# A nanobody against the PTS transporter subunit EIIB

The target is the PTS transporter subunit EIIB from Bacillales: MKYEQLAKDILKNVGGKENINSVFHCITRLRFKLKDENIANTKEIEKLDGVISVIKSGGQYQVVIGNHVPDVFSAVLE

The starting nanobody, numbered sequentially like the target, is: QVQLQESGGGLEQPGGSLRLSCATSGVTLRIQDIGWYRQAPGKQRELVATFIDGRKAYYADFVEGRFTISRDNAKNTVYLQMNGLRPEDTAVYYCHALLDDDDGDYPEDYWGQGTQVTVSS

Every structure and outcome here is a computed prediction, not a measurement.

## CDR3 and CDR2 beside the target's strands

Does the G104L mutant, altered in CDR3, hold on to the target more tightly? Seemingly not; its predicted grip stays similar. The glycine uses its backbone to hydrogen-bond with target R31 and Q60. Leucine keeps the Q60 bond and rests against S57, G58 and Q60, but gives up the bond to R31. The gains and losses may cancel, and the starting design remains the baseline.

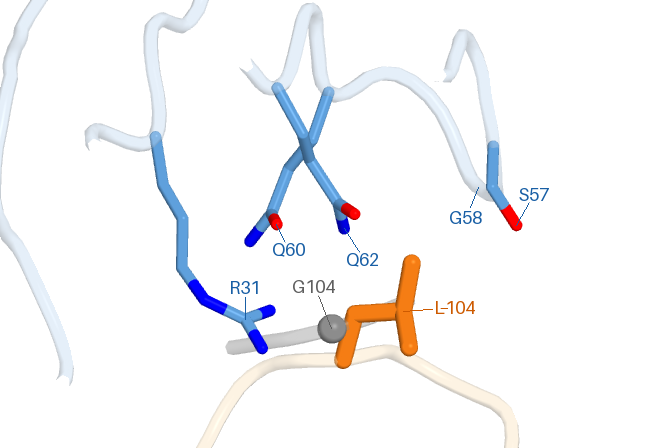
G104L near target R31, S57, G58, Q60 and Q62, with the old side chain gray, the new one orange and target residues blue. In every panel, a dashed line is a polar contact in that particular model; the text follows the consensus of the predictions, so the two can differ.

Does I52Y, in CDR2, do anything to binding at all? Not really; it is predicted to be neutral. The binder's isoleucine sits against target V64, whereas tyrosine lies on the target's own I52 and S53. One packing contact appears to replace another, and the mutation is not kept.

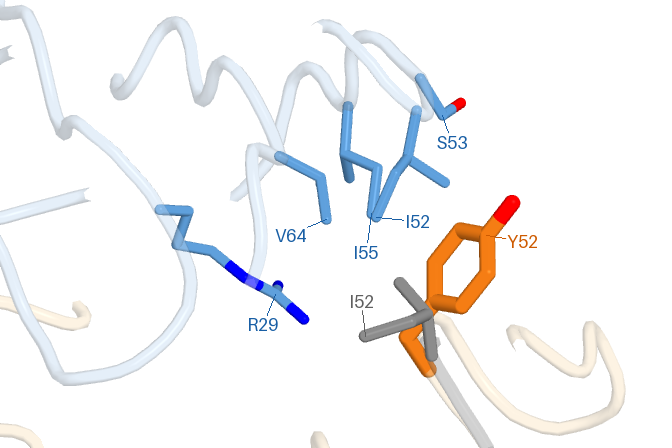
I52Y beside target I52, S53 and V64.

How does D102A, in CDR3, affect affinity for the target? The prediction shows no discernible effect. Aspartate and alanine both merely graze target G58, so the negative charge seems to contribute little here. The baseline stands.

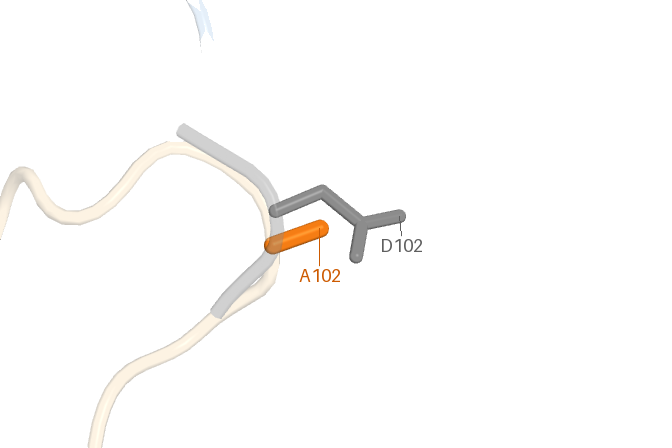
D102A, with no target residue close enough to be drawn.

## CDR1, CDR3 and the target surface around R29 and R31

What impact does L98Y, in CDR3, have on binding strength? Predicted binding strength decreases. The leucine lies just within reach of target C26, T28 and R31, and with tyrosine the binder cannot be placed reliably. The larger ring may not fit this space, so leucine stays.

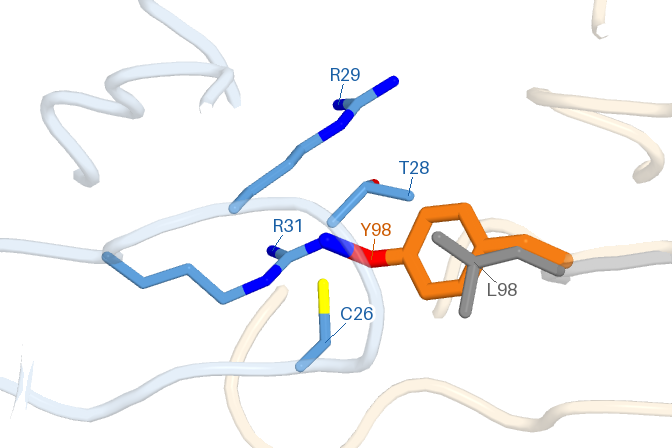
L98Y near target C26, T28, R29 and R31.

Is binding impaired by R30Y, in CDR1? No, it is predicted to be preserved. The arginine only brushes target S57, and tyrosine finds no lasting partner. A position so marginal probably has little to lose, and the baseline is unchanged.

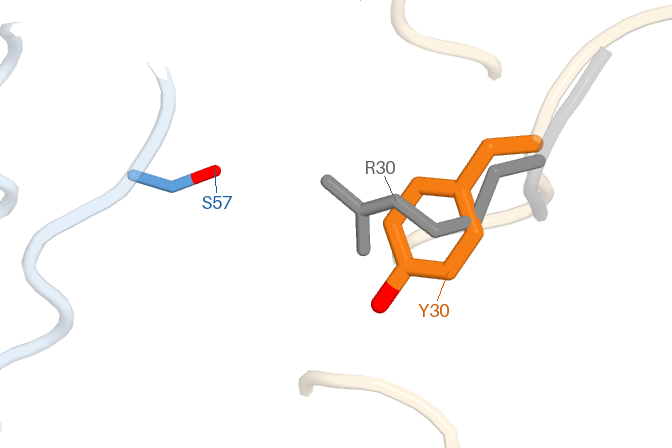
R30Y near target S57.

Does the D102R mutant grip the target more tightly? Seemingly not; the modelled grip is about the same. Arginine skims target G58 just as aspartate does. Even reversing the charge makes little difference in this setting, and the mutation is set aside.

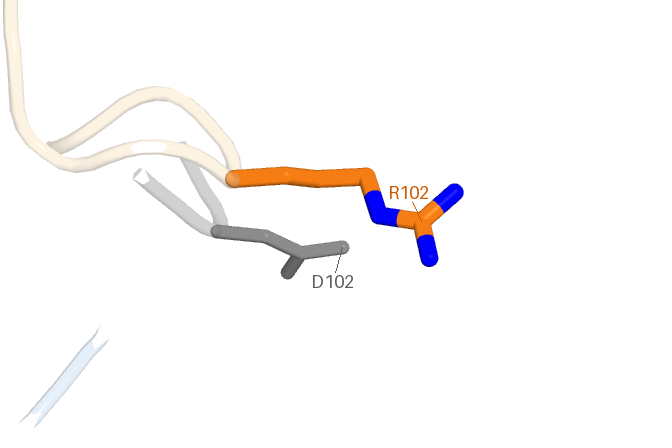
D102R, with no target residue near enough to show.

Does Q32W, in CDR1, change binding at all? Yes, it is predicted to strengthen it. The glutamine leans on target R29 and hydrogen-bonds to R31 and Q62, while tryptophan trades all of this for packing against S57.

The rest of the binder adjusts too. Its Y37 leaves target I27 to bond with the backbone of G66, its D109 bonds with the backbone of I27, and its L98 settles on C26, while CDR2 loses contacts with target V64 and I52. The benefit may owe as much to this reseating as to the ring itself. Q32W becomes the baseline.

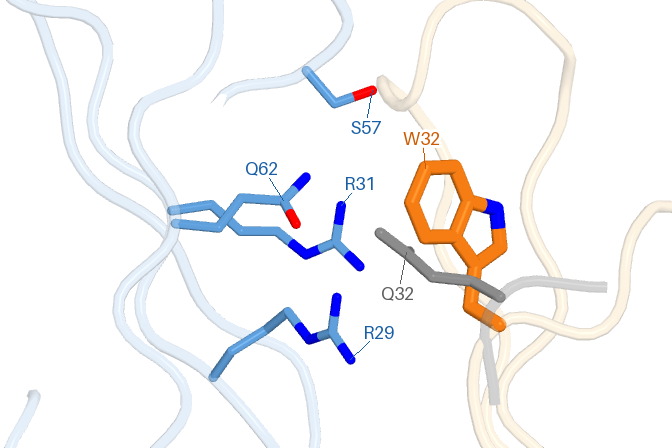
Q32W among target R29, R31, S57 and Q62.

What does D109E, in CDR3, do to affinity? Predicted affinity falls sharply. The aspartate nestles against target I27 and hydrogen-bonds to its backbone, but the glutamate mutant has no dependable bound arrangement. Both carry the same charge, which suggests that this bond needs the shorter reach. Aspartate stays.

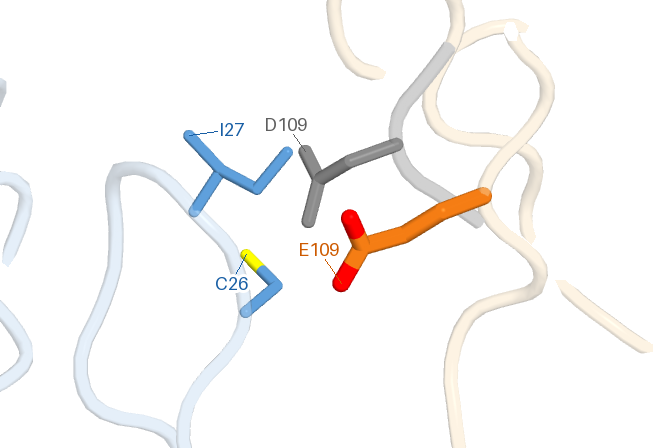
D109E beside target C26 and I27.

How does D105Q, also in CDR3, affect binding strength? Computed binding strength increases. The aspartate forms a salt bridge with target K33, whereas glutamine hydrogen-bonds to the backbone of G58. An exposed salt bridge is often worth little because water competes for both charges, and a neutral amide may hold this loop better. D105Q joins Q32W in the baseline.

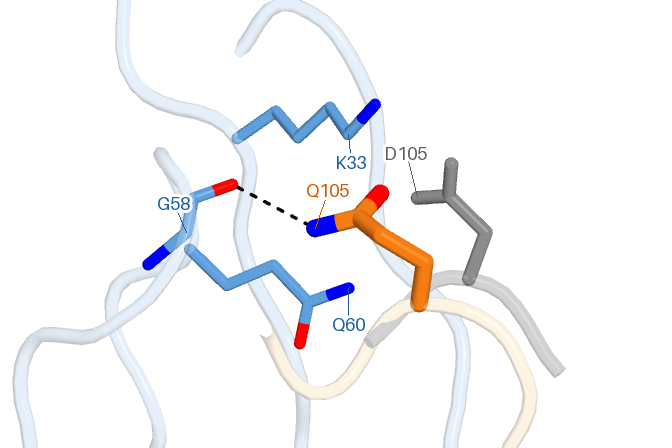
D105Q near target K33, G58 and Q60.

Is binding impaired by L98E? Yes, severely, according to the prediction. Glutamate keeps the leucine's contact with target C26 and adds a salt bridge to R31, but the binder shifts. Despite some new packing on I27, binder W32 leaves S57, D33 loses its bond to T28, and Y37 loses its bond to G66. Together with L98Y, this suggests that the site prefers a modest nonpolar side chain. Leucine is retained.

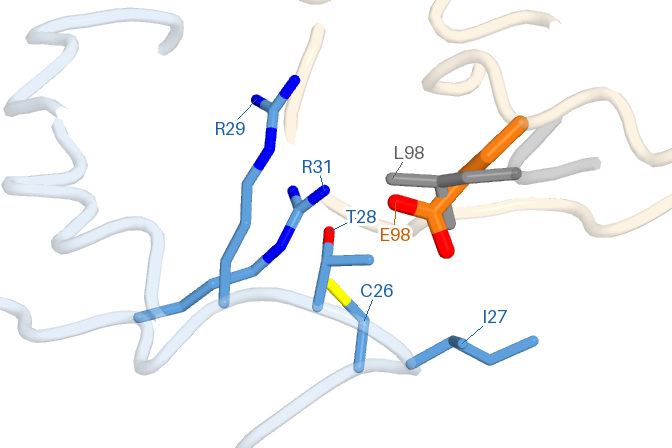
L98E among target C26, I27, T28, R29 and R31.

Does the D33W mutant, altered in CDR1, hold the target more tightly? Seemingly not; its predicted grip loosens greatly. The aspartate hydrogen-bonds to target T28 and pairs with the positive charge of R29. Tryptophan cannot replace that charge and is much bulkier, which may be why no convincing complex emerges. The baseline keeps D33.

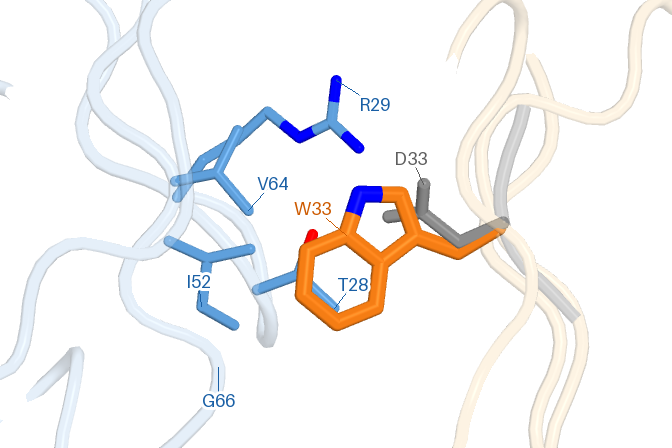
D33W laid onto the earlier design's pose, near target T28, R29, I52, V64 and G66.

## The target's strands from I52 to Q62

Does G104H do anything to binding? Yes, it strengthens it in the model. Histidine drops the glycine's backbone bond to target R31 but keeps the one to Q60, lies against S57 and Q60, and hydrogen-bonds to S57 and Q62. Meanwhile binder L98 gains contact with R29, and Q105 loses its bond to G58.

Leucine also packs here, so the polar ring's hydrogen bonds plausibly make the difference, although G104L is made on an earlier baseline. G104H is carried forward with Q32W and D105Q.

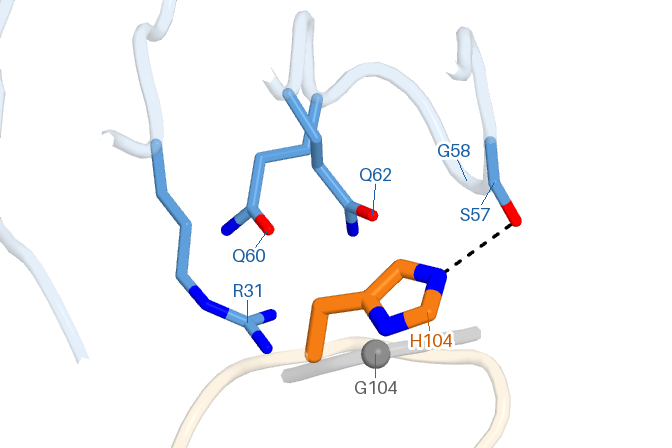
G104H among target R31, S57, G58, Q60 and Q62.

What is the effect of I52M on affinity? Predicted affinity drops steeply. In this baseline the binder's I52 rests on the target's I52, and with methionine the binding mode becomes uncertain. A flexible chain may pack less firmly than branched isoleucine or the ring tolerated earlier, but the contacts do not settle this. Isoleucine stays.

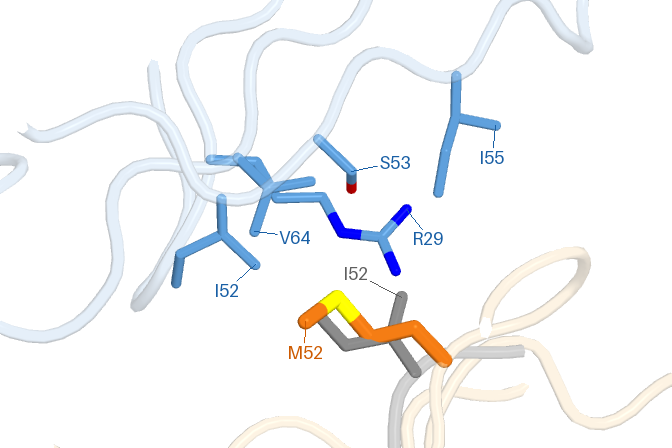
I52M near target I52, S53, I55 and V64.

What impact does Y58R, in CDR2, have on binding strength? A large decrease is predicted. The tyrosine also covers target I52, and the arginine mutant finds no trustworthy placement. A charged, flexible side chain is probably a poor substitute for an aromatic ring on this hydrophobic spot. The baseline stands.

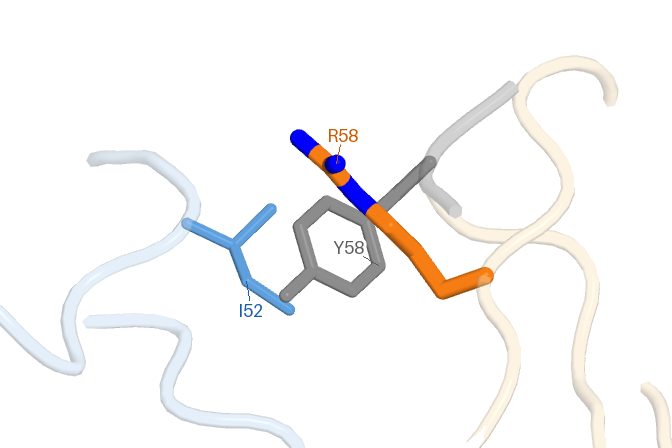
Y58R beside target I52.

Is binding impaired by D102N? Yes, it is predicted to suffer badly. The aspartate hardly reaches target G58, and asparagine makes no consistent contact. Elsewhere, despite small packing gains, binder D100 loses its salt bridge to R31, H104 its bond to S57, and L98 its contact with R29.

Local contacts do not explain this, given that alanine and arginine are tolerated in the starting design. The CDR3 loop may be more sensitive in its present form. D102 is kept.

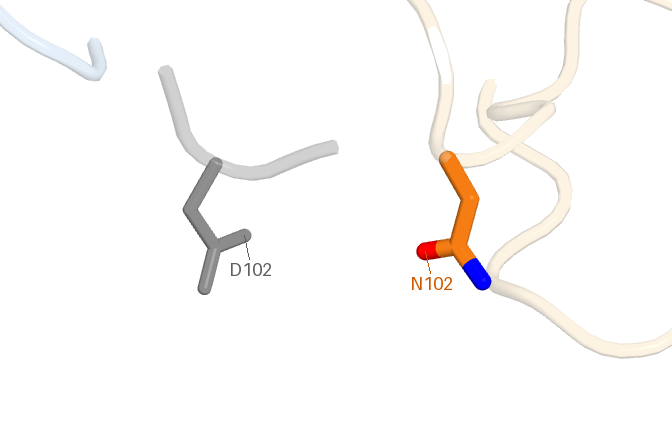
D102N with the old binder laid onto the new pose, and no target residue close enough to be drawn.

Does the H104D mutant hold on more tightly? Seemingly not; its computed grip is far weaker. Histidine both packs and hydrogen-bonds among target S57, Q60 and Q62, while aspartate yields no credible complex. Since glycine is tolerated, lost contacts alone seem an incomplete explanation, and a negative charge may be unwelcome here. Histidine remains.

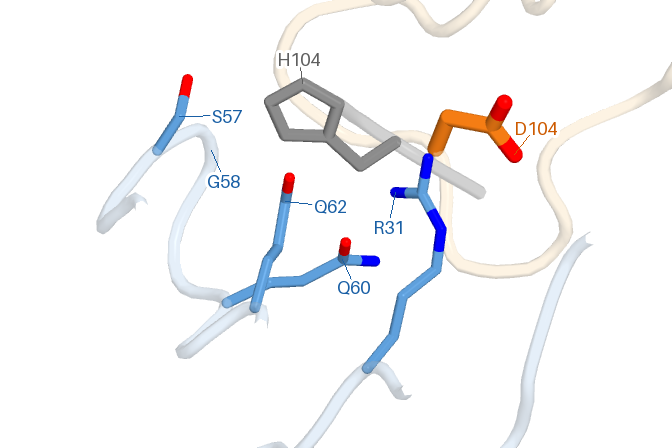
H104D among target R31, S57, G58, Q60 and Q62.

## The target's I27 to R29 stretch and its surroundings

Does H96N, at the base of CDR3, affect binding at all? Yes, it is predicted to weaken it greatly. The histidine only lightly meets target I27 and T28, yet with asparagine the binder has no well-defined position. Such faint contacts do not account for the loss, though the ring may support the loop. H96 stays.

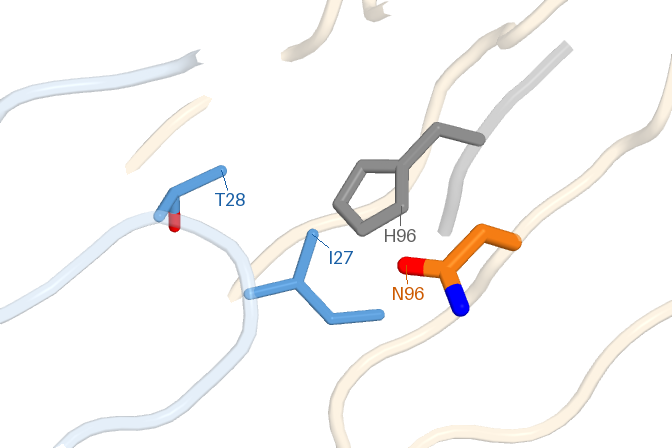
H96N near target I27 and T28.

How does W32Y affect affinity? Predicted affinity decreases markedly. By now the tryptophan only skirts target R29 and S57, but the tyrosine mutant cannot be positioned with any assurance. Tryptophan's particular shape may help seat the surrounding loops, something its direct contacts do not reveal. The mutation is not adopted.

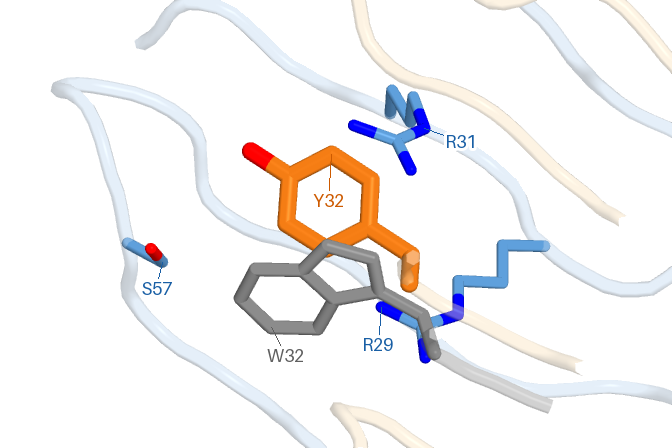
W32Y near target R29, R31 and S57.

## What this target wants from a binder

The best design carries Q32W, D105Q and G104H. It is predicted to bind far better than the starting nanobody, with moderate confidence in the modelled interface.

Its sequence is: QVQLQESGGGLEQPGGSLRLSCATSGVTLRIWDIGWYRQAPGKQRELVATFIDGRKAYYADFVEGRFTISRDNAKNTVYLQMNGLRPEDTAVYYCHALLDDDDHQYPEDYWGQGTQVTVSS

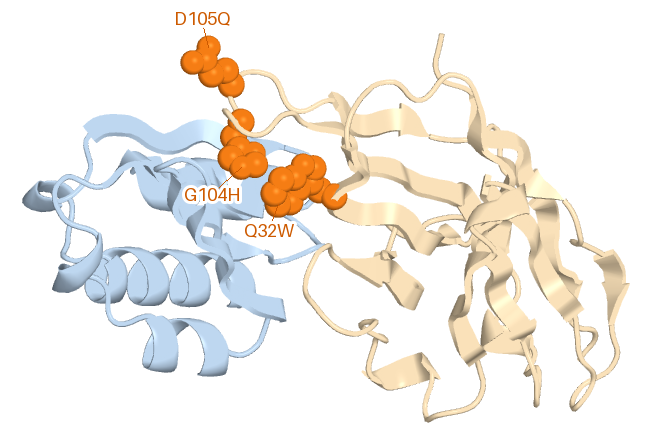
The whole final complex, with the target pale blue, the binder pale orange and the side chains that differ from the start as orange spheres.

The predictions favor acidic partners for the target's arginines, with binder D33 facing R29 and D100 facing R31. Next to these they favor nonpolar packing: binder L98 on C26 and R29, P107 on F24, C26 and R31, and W111 on I27. The target's I52 is best covered by hydrophobic side chains, here binder I52 and Y58.

Hydrogen bonds to the target's backbone complete the frame. A short aspartate at binder position 109 reaches I27, while Y37 reaches G66 and R55 reaches V54. Framework residues Q44 and L47 also bond with target H68 and N67. For the polar patch of S57, Q60 and Q62, the predictions favor histidine at binder position 104, with neutral glutamine beside it at 105.

They disfavor bulk or charge at binder position 98, tryptophan at 33, methionine at 52, arginine at 58, aspartate at 104 and extra length at 109. They also favor leaving W32, H96 and D102 in place despite their faint contacts, since even conservative mutations there are costly in the final design. A new salt bridge is no guarantee of a predicted gain, so each mutation is best judged by how the whole binder sits afterwards.